# Antibody Fv mutations at an interface with PhoP

The target is the alkaline phosphatase synthesis transcriptional regulatory protein PhoP, possibly a single domain of it.

Target sequence: MVIDEDRFAVYVDGEKQEFTPKEFELFRFLARHPGKVFSRDQLLEQVWGYDYPGDSRTVDVHIRHVRHKLEKIPKGEQVIETVRGVGYRFKEGWRC

Starting Fv, with the heavy chain (HC) and light chain (LC) each numbered sequentially: VH: EVQLLESGGDLIQPGGSLRLSCAASGVTVSSIRLSWVRQAPGKGLEWVSIILLLGQTDYADSVKGRFTISRDNSKNTLYLQMHSLRAEDTAVYYCARVKRRGPMDVWGKGTTVTVSS VL: DIVMTQSPSFLSASVGDRVTITCRASQGNSATLAWYQQKPGKAPKLLIQAATKLQSGVPSRFSGSGSGTEFTLTISSLQPEDFATYYCQQADETSITFGQGTKVEIK

Modelled complex:
């Protein structure tokens, strides 16, 4: 898996994945802080802004979509971990 | 019950410095958004500064470069460090908890800053 | 930056009157639009958020409406405890802005 920040793209086996801008931003933010747990409110604020009118379920939906798009990678859907009752994190030590 | 209590207001000369404190109870300052809002005598509310969940800060143009918002998790306290104070900074200063999208649902009682010769 | 203008700045009304306060924003965002009540010597009290959502414990005679750049706070039947100053507020990514206030006094 390759994250191309300059082109705003994620590639799996050389094939560009259809990430929306917010899906990409969410994934990139988590990937920049491997091992760190962020709450839904923290992620919503960071990726959408504190003035965003939607609720924290927006984060859950985007995480589900990102996980689905990573299914082509062996265990790729596990790159983002759910920490129950706390939030989400990018798996420490995961490499593409 | 979340409570906020401001302190540190004083009479100070123009050009002086002052640090305001806002002690929180019933909540951890690192888990909430917090803002300073001021009100000059007989005037309306003026937003001063905010600190967001991950520590990003923003300021009103009137105080940028002179005021610094910060928090100390070990003391569970929000601060407003003020420098280069002017007569127009005279006000009651409130701290407030800020919900997502900006509404302020918990306020302190305020602390009074007077800038005068 | 957002400029918030309330009208009127001052009104005089009798108990039982319907009161309407208007807040106009240079850039509108109803999701961040809030209304506050403030009595002399007291901190402000949040009444309404997201232009229309009444806060818990706030009497149902208070209501908010509006979209785009124009928003209203309505008190359907003014009560003695409603004589206060009212503020609108809006937020964007980098700032929070209050209107200049509307003082409601007893006639």
């Amino acid at each position: 898996m390759v994250i191309d920040e300059d082109r705003f793209a994620v590639y799996v086996d050389g094939e560009k994945q259809e990430f929306t801008p917010k899906e990409f931003e969410l994934f990139r933010f988590l990937a920049r802080h491997p091992g760190k747990v962020f709450s839904r409110d923290q992620l919503l604020e960071q990726v959408w802004g504190y003035d965003y009118p939607g609720d924290s379920r927006t984060v859950d939906v985007h995480i589900r979509h990102v996980r689905h798009k990573l299914e082509k990678i062996p265990k790729g859907e596990q790159v983002i971990e759910t920490v129950r009752g706390v939030g989400y994190r990018f798996k420490e030590g995961w490499r593409c | 019950e979340v409570q906020l209590l401001e302190s540190g207001g004083d009479l100070i000369q123009p050009g002086g410095s002052l640090r305001l404190s806002c002690a929180a109870s019933g909540v951890t300052v690192s888990s909430i958004r917090l803002s300073w809002v001021r009100q000059a005598p007989g005037k309306g509310l003026e937003w001063v500064s905010i600190i967001l969940l991950l520590g990003q800060t923003d300021y009103a143009d009137s105080v940028k470069g002179r005021f610094t918002i910060s928090r100390d998790n070990s003391k569970n306290t929000l601060y407003l460090q003020m420098h280069s104070l002017r007569a127009e900074d005279t006000a009651v200063y409130y701290c407030a908890r800020v919900k997502r999208r900006g509404p302020m649902d918990v306020w302190g009682k305020g602390t009074t800053v007077t800038v005068s010769s | 930056d957002i400029v918030m203008t309330q009208s009127p700045s001052f009104l005089s009304a009798s108990v039982g009157d319907r009161v309407t306060i208007t807040c106009r924003a240079s850039q509108g965002n109803s999701a961040t639009l809030a209304w506050y009540q403030q009595k002399p010597g007291k901190a402000p009290k949040l009444l309404i958020q997201a232009a229309t959502k009444l806060q818990s414990g706030v009497p149902s005679r208070f209501s908010g409406s509006g979209s785009g750049t124009e928003f209203t706070l309505t008190i359907s039947s003014l009560q003695p405890e409603d004589f206060a100053t009212y503020y609108c507020q809006q937020a964007d990514e980098t700032s929070i802005t209050f209107g200049q206030g509307t003082k409601v006094e007893i006639k």

All structures and binding changes described here are computational predictions, not experimental observations.

## CDR-H1, CDR-H2 and the target helix

Trial 1 combines HC L52→V, HC G102→Y and LC E93→N. HC L52 lies against target E45 and Y50, HC G102 grazes target Y50, and LC E93 grazes target Y50 and D51. Predicted affinity is far lower than for the starting Fv, which remains the working design. The variant cannot be placed reliably on the target, and no single mutation can be blamed.

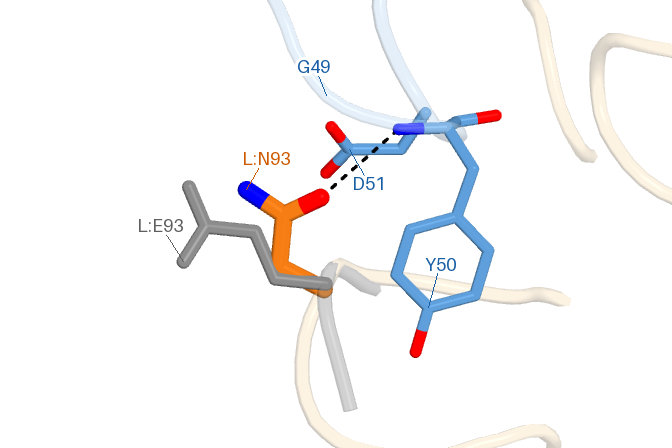
LC E93→N near target G49, Y50 and D51, with the old side chain in gray, the new one in orange and target residues in blue. Each close-up shows one of several predicted models, with close polar atoms joined by dashes; only those that persist from model to model count as bonds in the text.

Trial 2 pairs HC R33→S with LC E93→M. HC R33, in CDR-H1, forms salt bridges with target D41 and E45, whereas LC E93 is peripheral. The pair is computed to be strongly unfavorable, and its binding mode is uncertain. Serine cannot balance the acidic helix, a plausible cause, although the LC mutation may contribute.

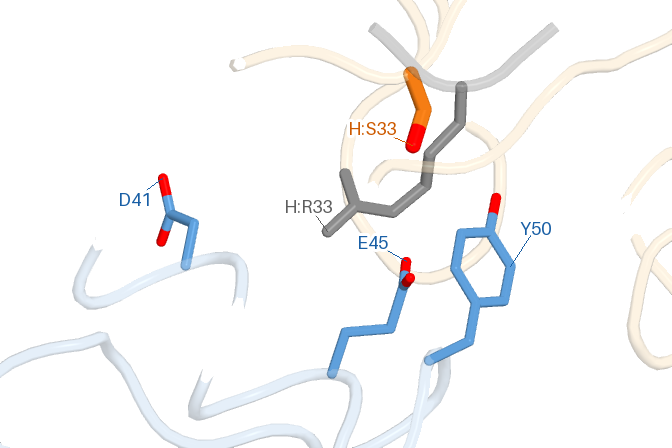
HC R33→S with target D41, E45 and Y50.

Trial 3 makes HC R33→G alone, removing the side chain that bridges target D41 and E45. The variant scores far below the working design and has no dependable modelled pose. Charge pairing here therefore appears important, though glycine may also loosen the loop.

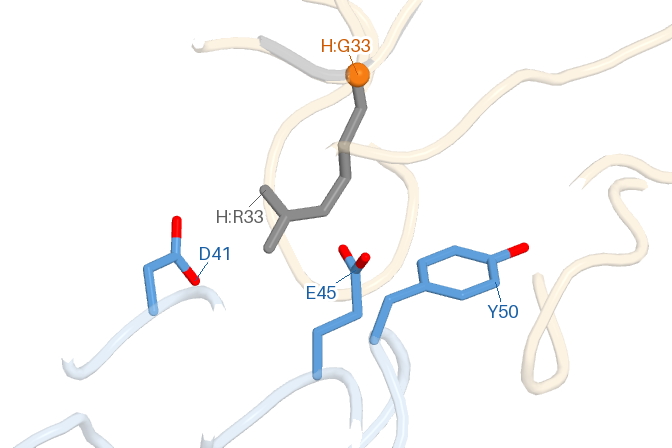
HC R33→G, overlaid on the earlier pose, with target D41, E45 and Y50.

Trial 4 introduces HC L53→F and LC E93→Q. HC L53, in CDR-H2, rests on target D41, Q42 and E45 and hydrogen-bonds to E45 through its backbone, while LC E93 skims target Y50 and D51. Predicted affinity is much lower, with no well-defined complex. A rigid ring may fit poorly against the helix, but its effect is not isolated.

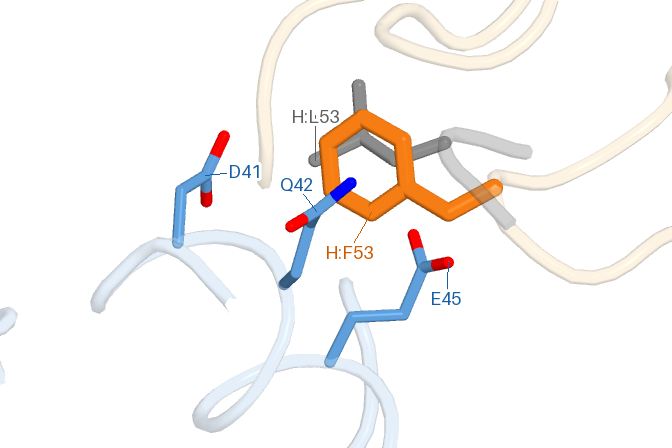
HC L53→F with target D41, Q42 and E45.

Trial 5 tests HC L52→Y, replacing the leucine that contacts target E45 and Y50. The mutation is computed to be highly unfavorable, and the placement of the Fv becomes uncertain. Together with the valine variant of trial 1, this suggests a site sensitive to side-chain shape.

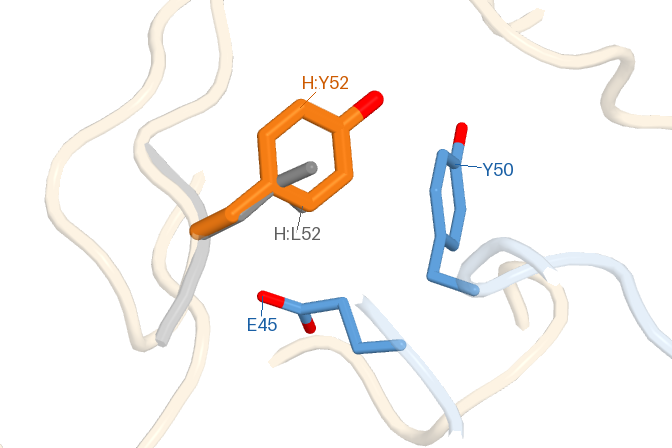
HC L52→Y, overlaid on the earlier pose, with target E45 and Y50.

## CDR-H3 and the target loop

Trial 6 makes HC R100→W, at a CDR-H3 arginine that leans on target L44. The variant scores far below the working design, without a trustworthy pose. A bulky, neutral indole may be a poor substitute for a flexible cation near this acidic surface.

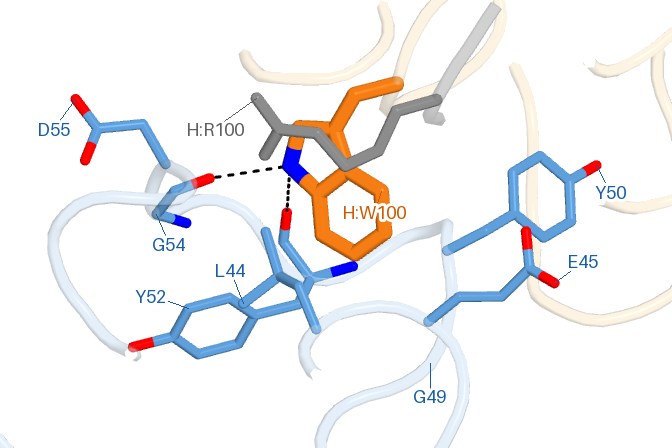
HC R100→W with target L44, E45, Y50, Y52 and D55.

Trial 7 makes HC R101→G. The arginine lies along target D51, Y52 and P53, hydrogen-bonds to the P53 backbone, and shares a backbone-to-backbone hydrogen bond with target Y50. Predicted affinity is higher, and this variant becomes the working design. Glycine keeps only the bond to target Y50, while neighboring HC R100 gains contact with target Y52. In this design, HC R100 also forms a salt bridge with target D41 and a hydrogen bond to the target G54 backbone. Removing one long side chain may let its neighbor settle more effectively.

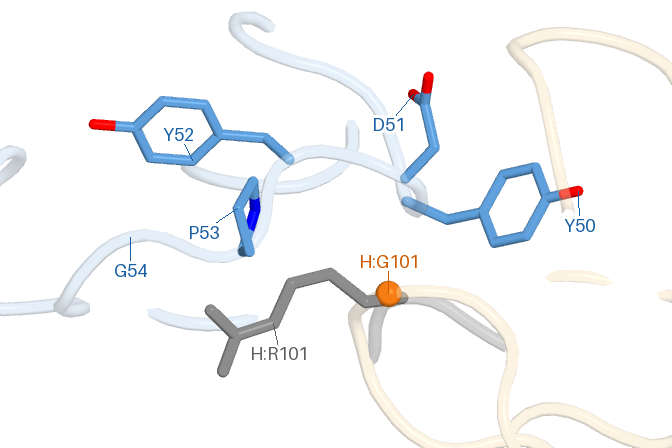
HC R101→G beside target Y50, D51, Y52, P53 and G54.

Trial 8 combines HC R33→M, HC L54→A and HC R100→K. Both arginines pair with target D41, HC R33 also pairs with target E45, and HC L54 now touches target F29, F38 and Q42. The combination is computed to be strongly unfavorable and yields no reliable binding mode. Lost charge at HC 33 and reduced hydrophobic contact at HC 54 could each explain this, so lysine at HC 100 cannot be judged separately.

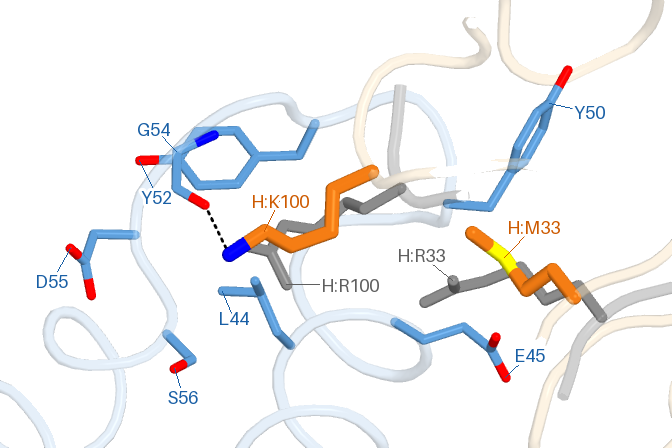
HC R100→K and HC R33→M with target L44, E45, Y50, Y52 and G54.

Trial 9 pairs HC R100→L with LC S95→T. HC R100 engages target D41, L44, Y52 and G54, and LC S95 hydrogen-bonds through its backbone to target Y50. The variant scores below the working design. Leucine contacts target L44 and Y50 but offers neither the salt bridge nor the hydrogen bond, and threonine only brushes target Y50. LC D92 also loses its bond to target Y50 and sits near the like-charged target D51. The lost polar contacts probably outweigh the nonpolar ones retained.

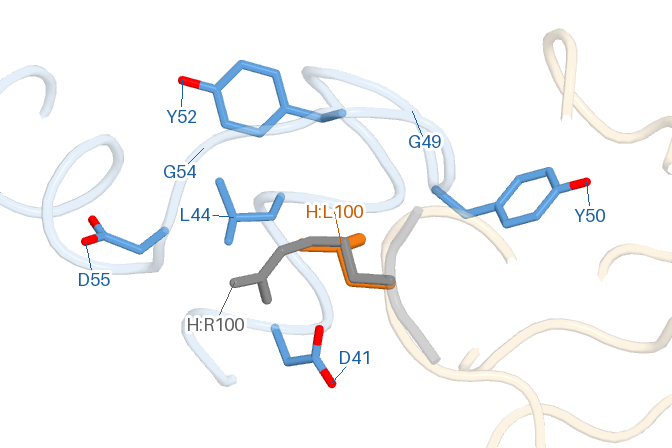
HC R100→L with target D41, L44, Y50, Y52 and G54.

## CDR-H2 and the adjoining loops

Trial 10 introduces HC L52→D, HC L54→Y and LC D92→E. HC L52 contacts target E45 and Y50, HC L54 covers target F29, F38 and Q42, and the LC D92 backbone bonds to target Y50. Predicted affinity is far lower, and the complex is poorly defined. Aspartate beside target E45 would be expected to repel it, although the other mutations may share responsibility.

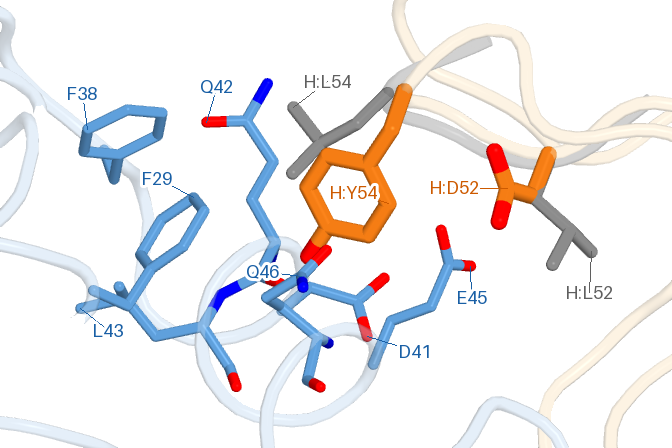
HC L54→Y and HC L52→D, overlaid on the earlier pose, with target F29, F38, Q42 and E45.

Trial 11 makes HC L53→N and HC L54→H. These leucines together span target F29, F38, D41, Q42 and E45. The variant scores well below the working design and finds no dependable position. More polar side chains probably cover this partly aromatic surface less effectively.

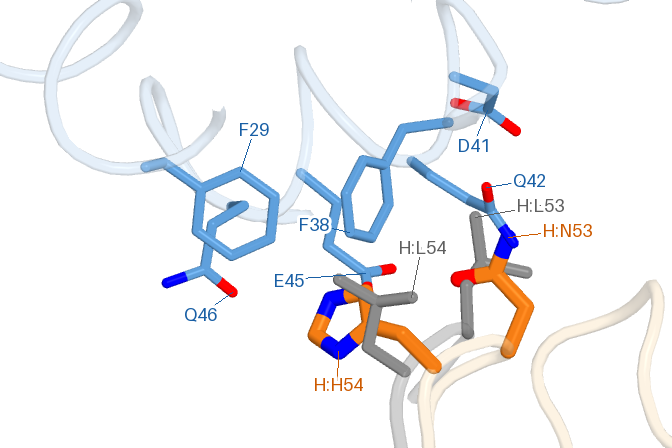
HC L54→H and HC L53→N, overlaid on the earlier pose, with target F29, F38, D41, Q42 and E45.

Trial 12 combines HC L52→M, HC R100→H and LC I96→M. HC L52 touches target E45 and Y50, HC R100 links target D41 with L44, Y52 and G54, and LC I96 grazes target Y50. The set is computed to be unfavorable. HC M52 preserves the leucine's contacts, LC M96 rests on target Y50, and HC H100 contacts target L44 and Y50 while bonding to the backbone of target Y50, Y52 and G54. However, neither HC 33 nor HC 100 now pairs with target D41. HC I50 and LC D92 also lose their interactions with target Y50, though HC R33 and LC E93 gain some, and LC D92 approaches target D51. The added contacts apparently do not compensate for the lost charge pairing.

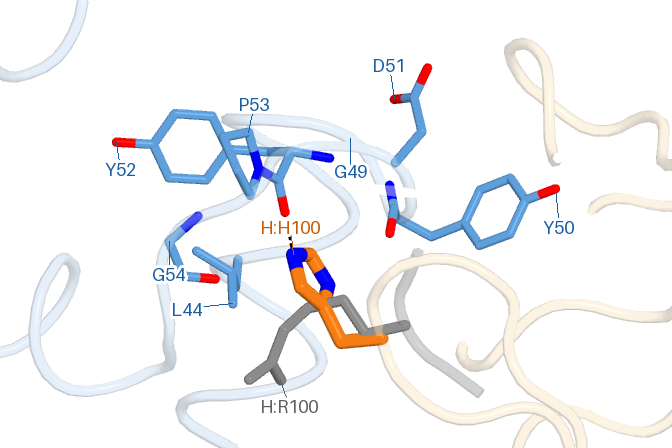
HC R100→H with target L44, Y50, Y52 and G54.

Trial 13 introduces HC G101→N, HC G102→I and LC S95→W. HC G101 and LC S95 make backbone hydrogen bonds to target Y50, which HC G102 only skims. Predicted affinity is lower. Asparagine keeps its bond and isoleucine meets the tyrosine, but tryptophan makes only marginal contact, with LC E93 supplying a backbone bond instead. HC I50 leaves target Y50, and HC R100 loses target D41 and Y52. The added bulk may displace these neighbors.

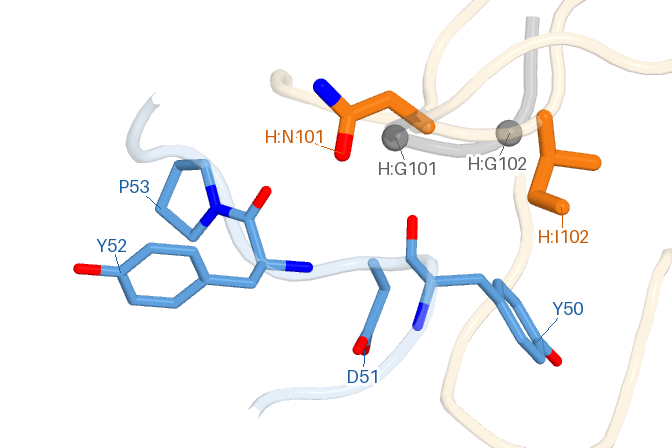
HC G101→N and HC G102→I with target Y50, D51, Y52 and P53.

## CDR-L3 and the surroundings of target Y50

Trial 14 pairs HC G102→R with LC E93→I. Both original residues lie at the edge of target Y50, and LC E93 also grazes target D51. The variant scores below the working design. Arginine now lies against target Y50 and the isoleucine backbone bonds to it, but LC A91 and S95 lose their interactions with that tyrosine, and HC R100 loses target Y52. As in trials 1 and 13, enlarging HC 102 may crowd the site, though it is never changed alone.

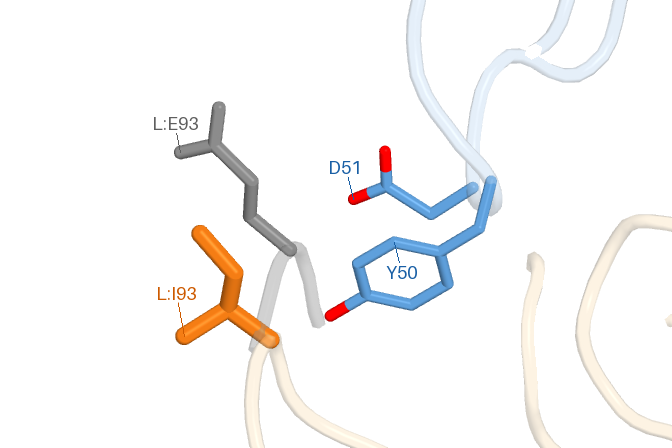
LC E93→I with target Y50 and D51.

Trial 15 makes LC D92→S and LC E93→R. The aspartate's backbone bonds to target Y50, and the glutamate lightly touches target Y50 and D51. The pair is computed to be favorable and is carried into the working design. Serine keeps the backbone bond, while LC S95 loses its own and LC R93 lies near the like-charged target K22. These contacts do not explain the gain. Less negative charge near target D51 might, although earlier variants that neutralized LC 93 alongside other mutations all scored lower.

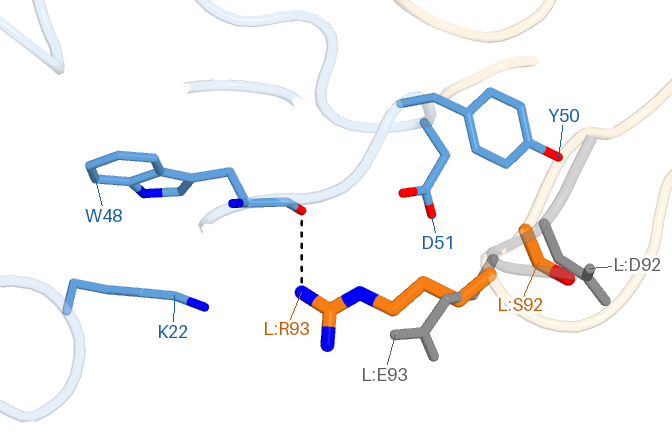
LC E93→R and LC D92→S with target K22, W48, Y50 and D51.

Trial 16 tests HC I32→V, at a CDR-H1 position with no persistent target contact. Predicted affinity is essentially unchanged, and the working design keeps isoleucine. Valine likewise stays clear of the target, consistent with a conservative change outside the interface.

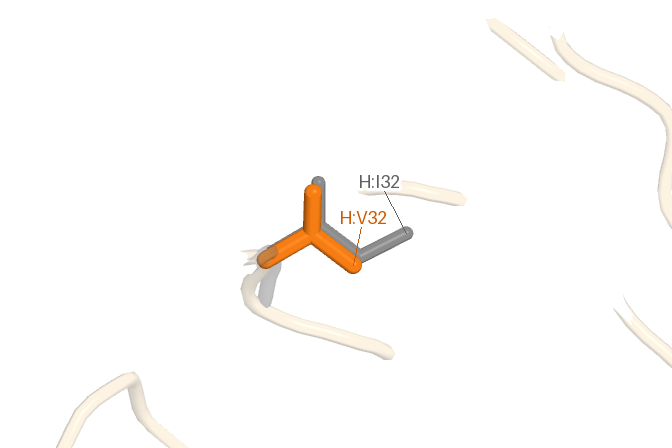
HC I32→V, with no target residue close enough to be drawn.

Trial 17 combines HC I50→Y, LC A31→L and LC S95→G. HC I50 contacts target Y50, LC S95 now only brushes it, and LC A31 has no lasting target contact. The variant scores above the working design, and all three mutations are retained. The new HC tyrosine sits against target Y50, and LC G95 restores a backbone bond to it. LC L31 makes no steady contact, and LC T32 loses target D51. Aromatic contact and a more flexible CDR-L3 are plausible contributors, but neither is isolated.

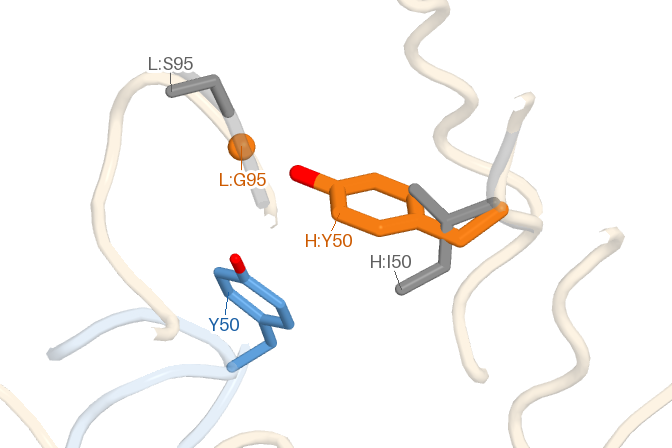
HC I50→Y and LC S95→G around target Y50.

## The interface as a whole

The best design is that of trial 17. It carries HC I50→Y and R101→G with LC A31→L, D92→S, E93→R and S95→G. Its predicted affinity is far higher than that of the starting Fv, and its interface is modelled with confidence.

Final sequence: VH: EVQLLESGGDLIQPGGSLRLSCAASGVTVSSIRLSWVRQAPGKGLEWVSYILLLGQTDYADSVKGRFTISRDNSKNTLYLQMHSLRAEDTAVYYCARVKRGGPMDVWGKGTTVTVSS VL: DIVMTQSPSFLSASVGDRVTITCRASQGNSLTLAWYQQKPGKAPKLLIQAATKLQSGVPSRFSGSGSGTEFTLTISSLQPEDFATYYCQQASRTGITFGQGTKVEIK

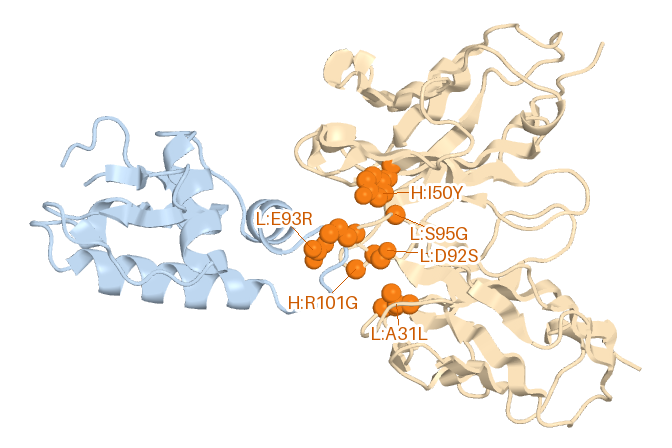
The final complex, with the target in pale blue, the Fv in pale orange and side chains that differ from the start as orange spheres.

On the target helix, the predictions favor arginine at HC 33, pairing with target D41 and E45, and at HC 100, reaching target D41, L44 and the G54 backbone. They also favor leucines at HC 52, 53 and 54, covering target F38 and the D41–E45 stretch, although the evidence at HC 53 and 54 comes only from combined mutations.

Target Y50 is the other focus. The favored arrangement surrounds it with an aromatic ring at HC 50 and aliphatic side chains at HC 52, LC 91 and LC 96. Small residues at HC 101, LC 92 and LC 95 supply backbone hydrogen bonds to it.

The predictions argue against replacing either anchoring arginine, or putting aromatic or polar residues in the CDR-H2 leucine run. More tentatively, they disfavor bulk at HC 101, HC 102 and LC 95, and acidic CDR-L3 side chains near target D51.